The site on aspartate kinase from Actinomycetes poses a problem of mixed chemistry: nonpolar side chains lie among acidic and basic ones, spread over a helix, a strand and nearby loops. A binder has to cover the nonpolar surface without burying charges unpaired.

The target sequence, possibly a single domain of the enzyme, is: MDALVQVSGDDEITEFTELRGWLSGDRALTGRTRVVRQPPGEGELGGALDTLVVTLGSGSAGIALVRALTTWLRTRRADVTITVTSPSGTVELNAQRVRDTAVLSLLEEILRDGDEEKPQDGDER

The starting design, an 85-residue helical minibinder, is: SEEMKKELIELLEQMINQVEYYINKYKNEDFQPYKDLLERILDNVKNKNQTEYQYELIKDYVMEIWDIFLKELKSFLEKLEKEEQ

All structures and binding effects described here come from computational prediction, not from experiment. Each mutant is made from, and compared with, the working design, the best one so far. Edits always refer to the binder, and the target's residues are marked as such.

## Mutant 1: positions 54 and 61

Gln54→Asn + Tyr61→Arg is predicted to diminish binding sharply. In the starting design, Gln54 hydrogen-bonds to target Glu18, and Tyr61 rests against target Phe16, Arg20 and Val35. The mutant cannot be placed reliably on the target. Replacing a ring with a positive charge beside target Arg20 is a plausible cause, though the shorter Asn54 may contribute.

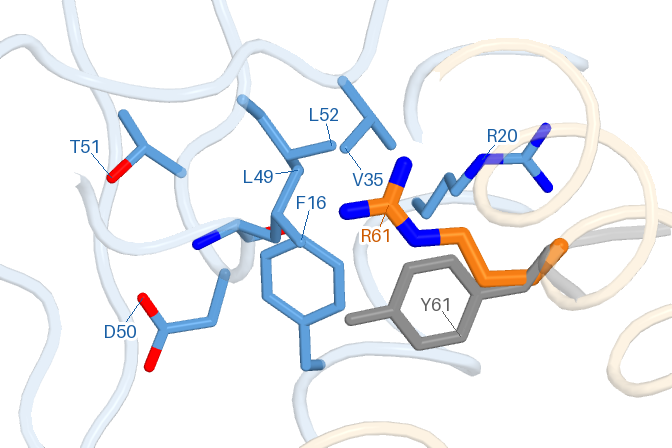
Tyr61→Arg, overlaid on the earlier pose near target Phe16, Arg20 and Val35, with the old side chain gray, the new one orange and target residues blue. Here and below, any dashes link polar atoms that lie close in one sampled model; the discussion ignores those that don't recur across predictions.

## Mutant 2: positions 48 and 57

Predicted binding diminishes with Lys48→Glu + Leu57→Asn. Lys48 forms a salt bridge with target Asp11, whereas Glu48 holds no lasting contact, as expected for like charges. Asn57 sits closer against target Thr17 than leucine does, but the links from Asp30 to target Arg37 and from Asp60 to target Arg20 disappear.

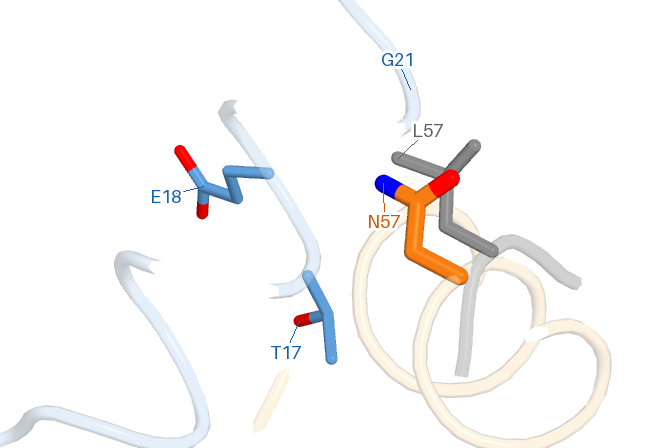
Leu57→Asn beside target Thr17, Glu18 and Gly21.

## Mutant 3: positions 48 and 72

Lys48→Leu + Glu72→Lys greatly diminishes modelled binding. The edits remove the binder's half of salt bridges to target Asp11 and Arg37, respectively, and no dependable pose remains. Leucine cannot pair with an acid, and Lys72 would probably repel the arginine.

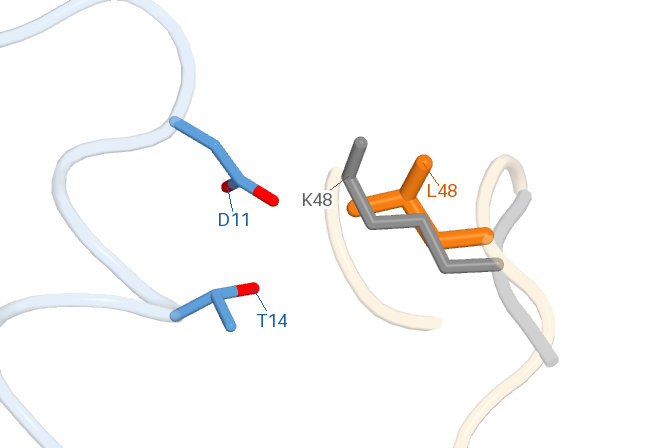
Lys48→Leu near target Asp11 and Thr14.

## Mutant 4: positions 37 and 44

Leu37→Lys + Asn44→His is predicted to boost binding greatly, and both edits enter the working design. Lys37 keeps leucine's contact with target Leu49 and adds a salt bridge to target Asp50; a hydrocarbon stem with a charged tip suits these neighbors. His44 still lies against target Ile13 and hydrogen-bonds to target Thr14, but gives up the bond to target Asp11.

Elsewhere, Leu57 settles onto target Thr17, Arg40 and Ile41 ease away from target Ile13, and Asp60 trades its salt bridge with target Arg20 for a backbone hydrogen bond. The new charge pair may explain the gain, but neither edit is tested alone.

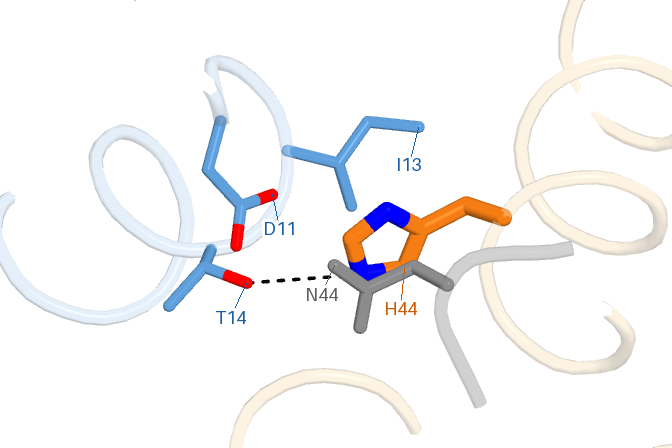
Asn44→His with target Asp11, Ile13 and Thr14.

## Mutant 5: positions 34 and 72

With Tyr34→Trp + Glu72→Ala, predicted binding diminishes steeply. Tyr34 lies against target Arg37 and Leu49; the bulkier tryptophan keeps the latter but turns to target Leu45. Ala72 cannot form the salt bridge to target Arg37, and Asp30 loses its bond there too. The new contacts apparently fail to compensate for releasing this arginine.

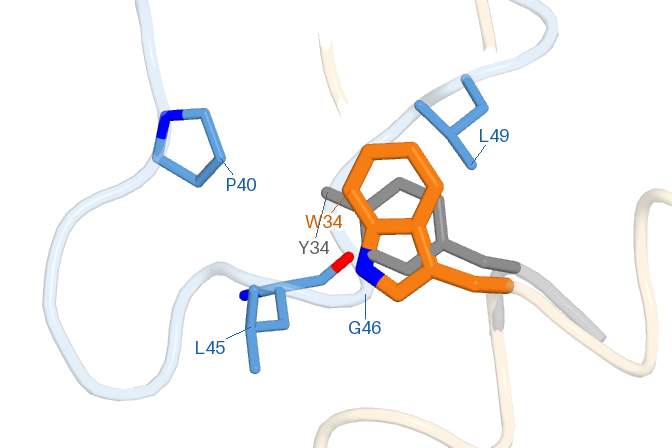
Tyr34→Trp near target Leu45 and Leu49, with the old binder overlaid on the new pose.

## Mutant 6: positions 33 and 61

Pro33→Arg + Tyr61→Trp is expected to diminish binding severely. Pro33 only grazes target Ala48 and Leu49. Tyr61, however, now contacts target Phe16, Thr17, Arg20 and Val35 and hydrogen-bonds to the backbone of target Leu49. The mutant has no well-defined pose, perhaps because tryptophan is too large for this space and lacks the hydroxyl.

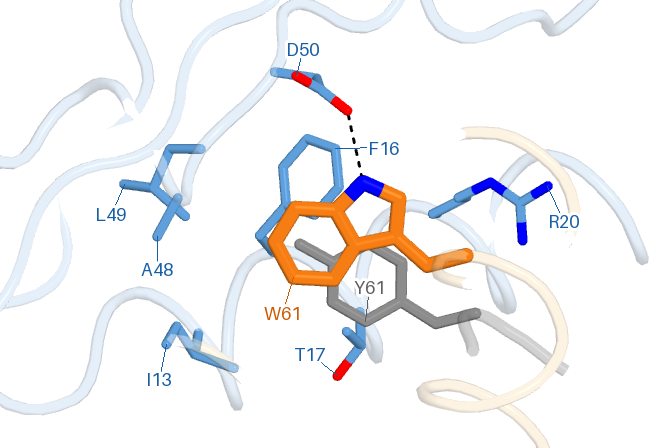
Tyr61→Trp among target Phe16, Thr17, Arg20 and Leu49.

## Mutant 7: positions 41 and 54

The pair Ile41→Val + Gln54→Glu strongly diminishes computed binding. Ile41 makes only marginal contact with target Ile13, while Gln54 hydrogen-bonds to target Glu18. Glutamate would set two acids side by side, but without a trustworthy pose that repulsion remains an inference.

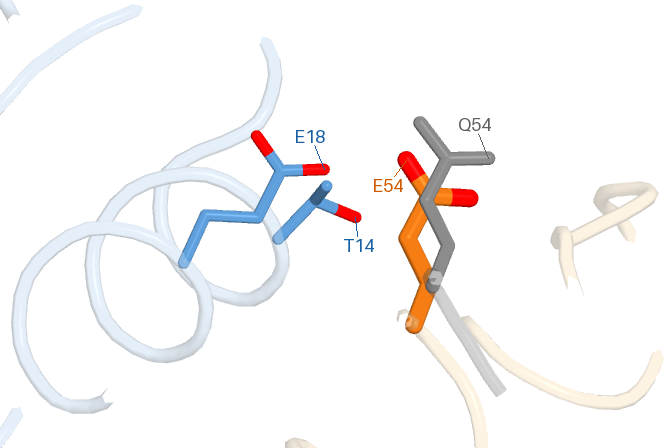
Gln54→Glu beside target Thr14 and Glu18.

## Mutant 8: positions 57 and 72

Leu57→Phe + Glu72→Asp is predicted to diminish binding by a wide margin. Phe57 retains contact with target Thr17 and Glu18 and extends to target Gly21. Asp72 keeps its charge yet loses the salt bridge to target Arg37, suggesting that reach matters here. The bridge from Lys37 to target Asp50 also breaks.

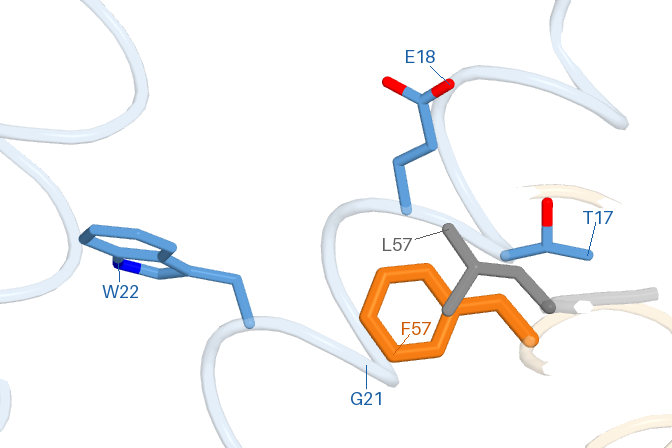
Leu57→Phe with target Thr17, Glu18, Gly21 and Trp22.

## Mutant 9: positions 30 and 72

After Asp30→Asn + Glu72→Lys, modelled binding is much diminished. Both original residues engage target Arg37, through a backbone hydrogen bond and a salt bridge respectively, and neither replacement stays in contact with the target. Tyr34 also leaves that arginine, and although Ile68 moves against it, a nonpolar contact is probably a poor substitute for a counter-charge.

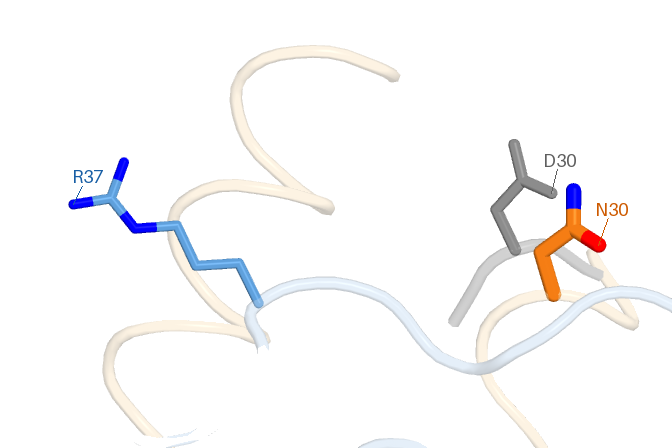
Asp30→Asn near target Arg37.

## Mutant 10: positions 54 and 64

Gln54→Tyr + Glu64→Arg sharply diminishes predicted binding. Glu64 normally pairs with target Arg20 and hydrogen-bonds to the backbone of target Val35. The mutant docks differently: Arg64 bonds to target Asp50 and the backbone of target Gln38, Gly47 and Ala48, but approaches the like charge of target Arg37. Tyr54 meets target Thr17 instead of bonding to target Glu18. The charge reversal may drive this rearrangement.

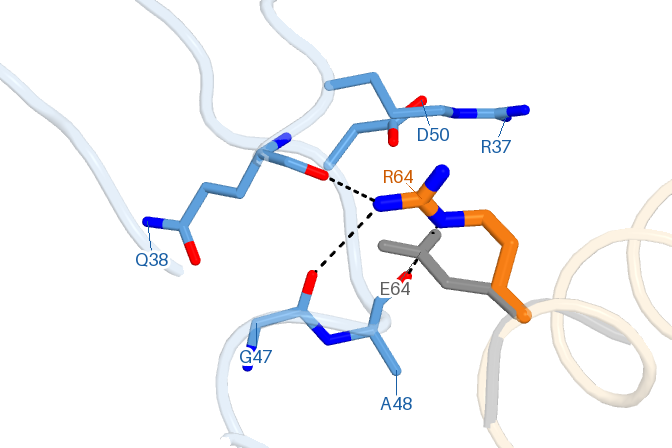
Glu64→Arg near target Arg37, Gln38 and Asp50, with the old binder overlaid on the new pose.

## Mutant 11: positions 41 and 61

For Ile41→Leu + Tyr61→Asp, the prediction is greatly diminished binding. No reliable complex emerges. The first edit is conservative and lies at the fringe, near target Ile13. The second seems more disruptive, since a small acid cannot cover target Phe16 and Val35 as the ring does.

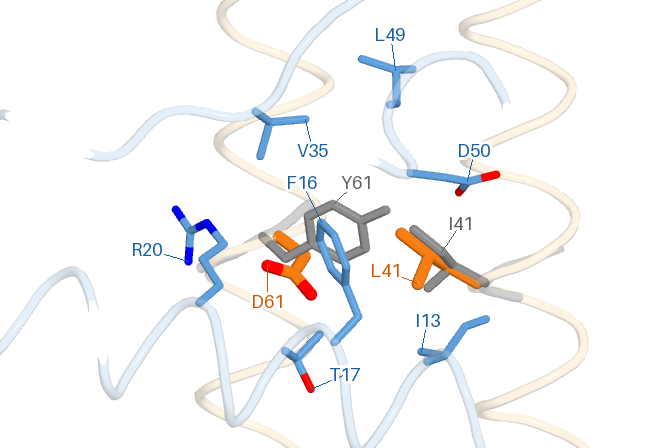
Tyr61→Asp + Ile41→Leu, overlaid on the earlier pose near target Ile13, Phe16, Arg20 and Val35.

## Mutant 12: positions 29 and 67

Glu29→Gln + Asp67→Ser is predicted to boost binding, and both edits are carried forward. Neither position has a persistent contact with the target before or after, so contacts do not explain the gain. Removing two negative charges might ease the approach to the site's acidic residues.

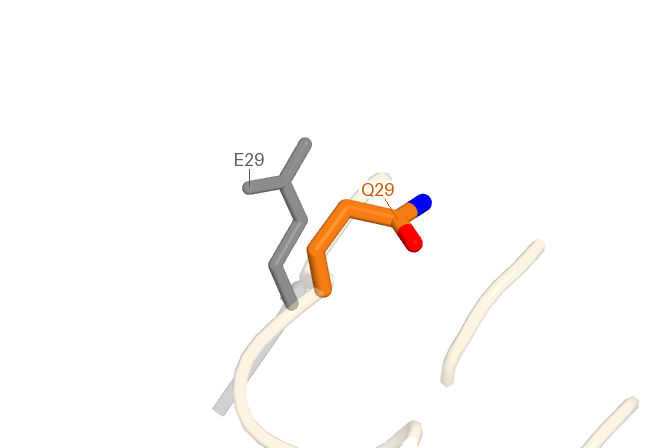
Glu29→Gln, with no target residue near enough to be drawn.

## Mutant 13: positions 48 and 65

Lys48→Arg + Ile65→Gly heavily diminishes computed binding. Arg48 preserves the salt bridge to target Asp11, though not the close packing. Gly65 loses isoleucine's contact with target Leu49, Tyr34 leaves the same residue, and Tyr61 parts from target Arg20, despite new contacts from Arg40. Glycine probably leaves a gap and may loosen the binder's third helix.

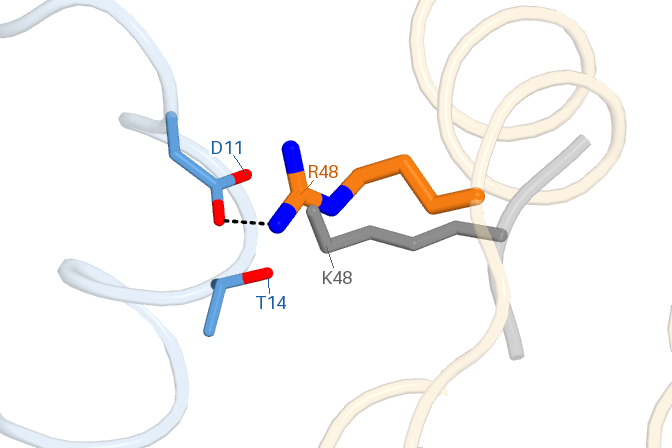
Lys48→Arg beside target Asp11 and Thr14.

## Mutant 14: positions 30 and 34

With Asp30→Glu + Tyr34→Ser, binding is expected to diminish greatly. Glu30 loses the backbone hydrogen bond to target Arg37. Ser34 hydrogen-bonds to that arginine but lacks tyrosine's packing against it and target Leu49. Tyr61 and Ile65 also lose hold of target Leu49, suggesting that the ring helps position this loop.

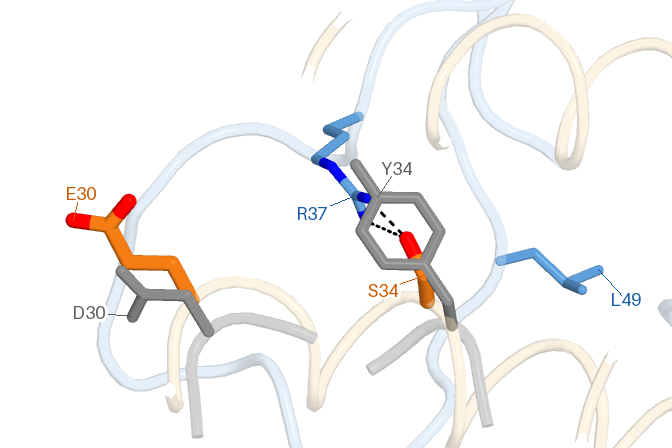
Tyr34→Ser + Asp30→Glu with target Arg37 and Leu49.

## Mutant 15: positions 40 and 58

Arg40→Tyr + Ile58→Thr is predicted to diminish binding severely. In the working design, Arg40 merely brushes target Ile13 and Asp50, while Ile58 rests on target Thr17. The mutant's placement is uncertain, so lost nonpolar bulk at 58 cannot be distinguished from lost charge or a poorly fitting ring at 40.

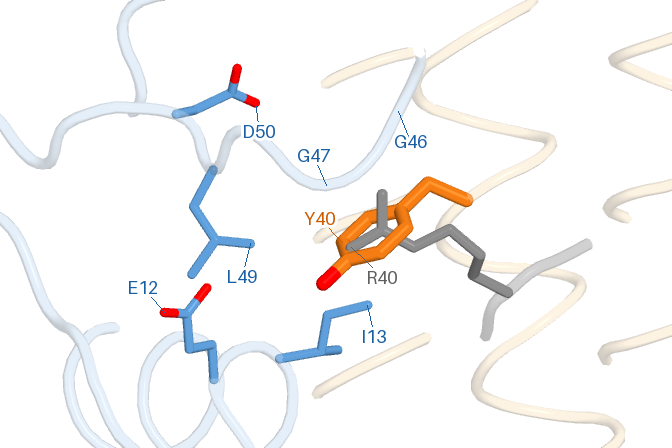
Arg40→Tyr near target Glu12, Ile13, Leu49 and Asp50.

## Mutant 16: positions 57 and 64

Leu57→Ile + Glu64→Ala leaves predicted binding essentially unchanged, and the edits are not kept. The binder shifts, with Ile57 against target Thr17 and Arg20, and Ala64 against target Val35 and Arg37. Glutamate's salt bridge and hydrogen bond vanish, as does the bond from Gln50 to target Thr14. New bridges from Lys37 and Arg40 to target Glu12 may compensate.

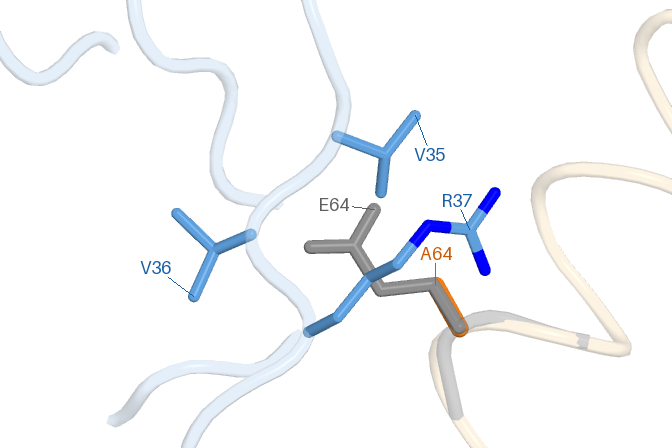
Glu64→Ala near target Val35, Val36 and Arg37, with the old binder overlaid on the new pose.

## Mutant 17: positions 40 and 64

Arg40→Lys + Glu64→Lys strongly diminishes modelled binding. Position 40 remains peripheral. Lys64 loses the contacts with target Val35 and scarcely reaches target Arg20, from which Tyr61 also separates. Since alanine can be tolerated at 64, repulsion from the arginine is a likelier cause than the missing salt bridge alone.

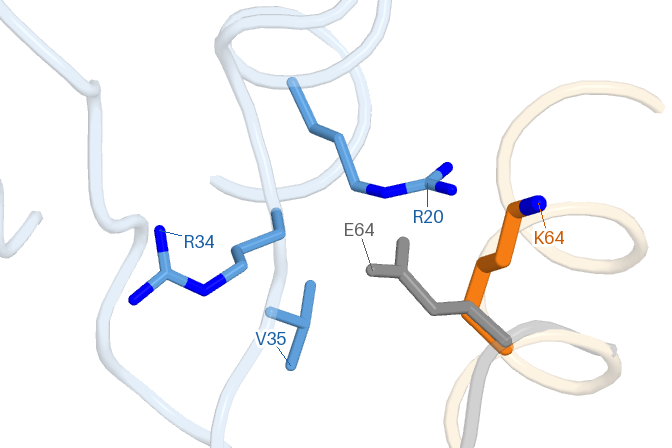
Glu64→Lys beside target Arg20, Arg34 and Val35.

## Mutant 18: positions 58 and 64

Ile58→Asn + Glu64→Ile is predicted to diminish binding greatly. No convincing pose is found. Asparagine puts a polar group where isoleucine meets target Thr17. Ile64 cannot reproduce glutamate's bonds to target Arg20 and Val35, and its branched side chain may prevent the adjustment seen with alanine.

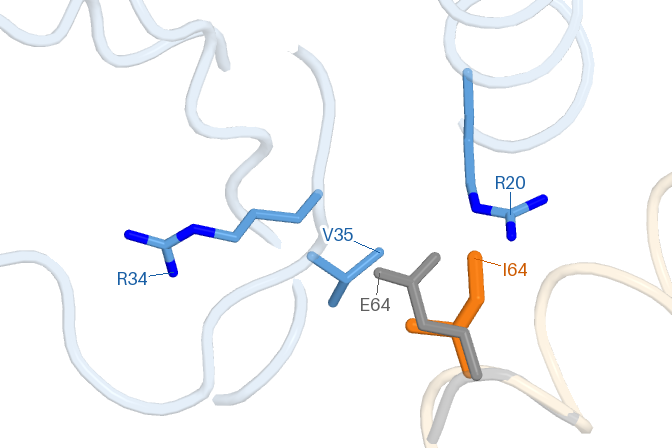
Glu64→Ile, overlaid on the earlier pose near target Arg20, Arg34 and Val35.

## The resulting design

The best design is mutant 12, which carries Glu29→Gln + Leu37→Lys + Asn44→His + Asp67→Ser and is predicted to bind far better than the start, with a confidently modelled interface.

Its sequence is: SEEMKKELIELLEQMINQVEYYINKYKNQDFQPYKDKLERILDHVKNKNQTEYQYELIKDYVMEIWSIFLKELKSFLEKLEKEEQ

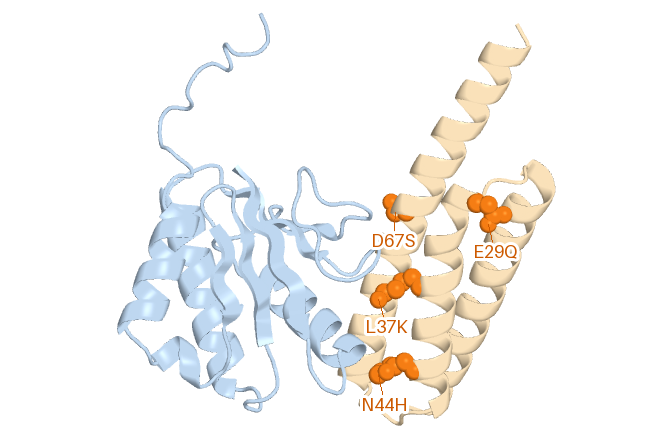
The whole final complex, with the target pale blue, the binder pale orange and side chains that differ from the start as orange spheres.

## What the target wants from a binder

Because every mutant combines two edits, preferences at single positions are inferences. The predictions favor a nonpolar center built around Tyr61, over target Phe16, Thr17, Arg20 and Val35, and Tyr34, against target Arg37 and Leu49. Aliphatic side chains complete it: Leu57 and Ile58 on target Thr17, Ile65 on target Leu49, and Ile68 on target Val35.

Around this center they favor matched charges with enough reach: Lys37 for target Asp50, Lys48 for target Asp11, and Glu72 for target Arg37, which the backbone of Asp30 also holds. His44 and Gln50 supply hydrogen bonds to target Thr14, and Gln54 to target Glu18. Position 64 suits glutamate, paired with target Arg20, although alanine is tolerated alongside Ile57. Away from the contacts, neutral residues at 29 and 67 are jointly preferred to acids.

The predictions disfavor replacing either tyrosine, even with a larger ring, making position 58 polar, placing glycine at 65, and shortening Glu72. They also argue against like charges across the interface, whether acids at 48 and 54 or basic residues at 61, 64 and 72.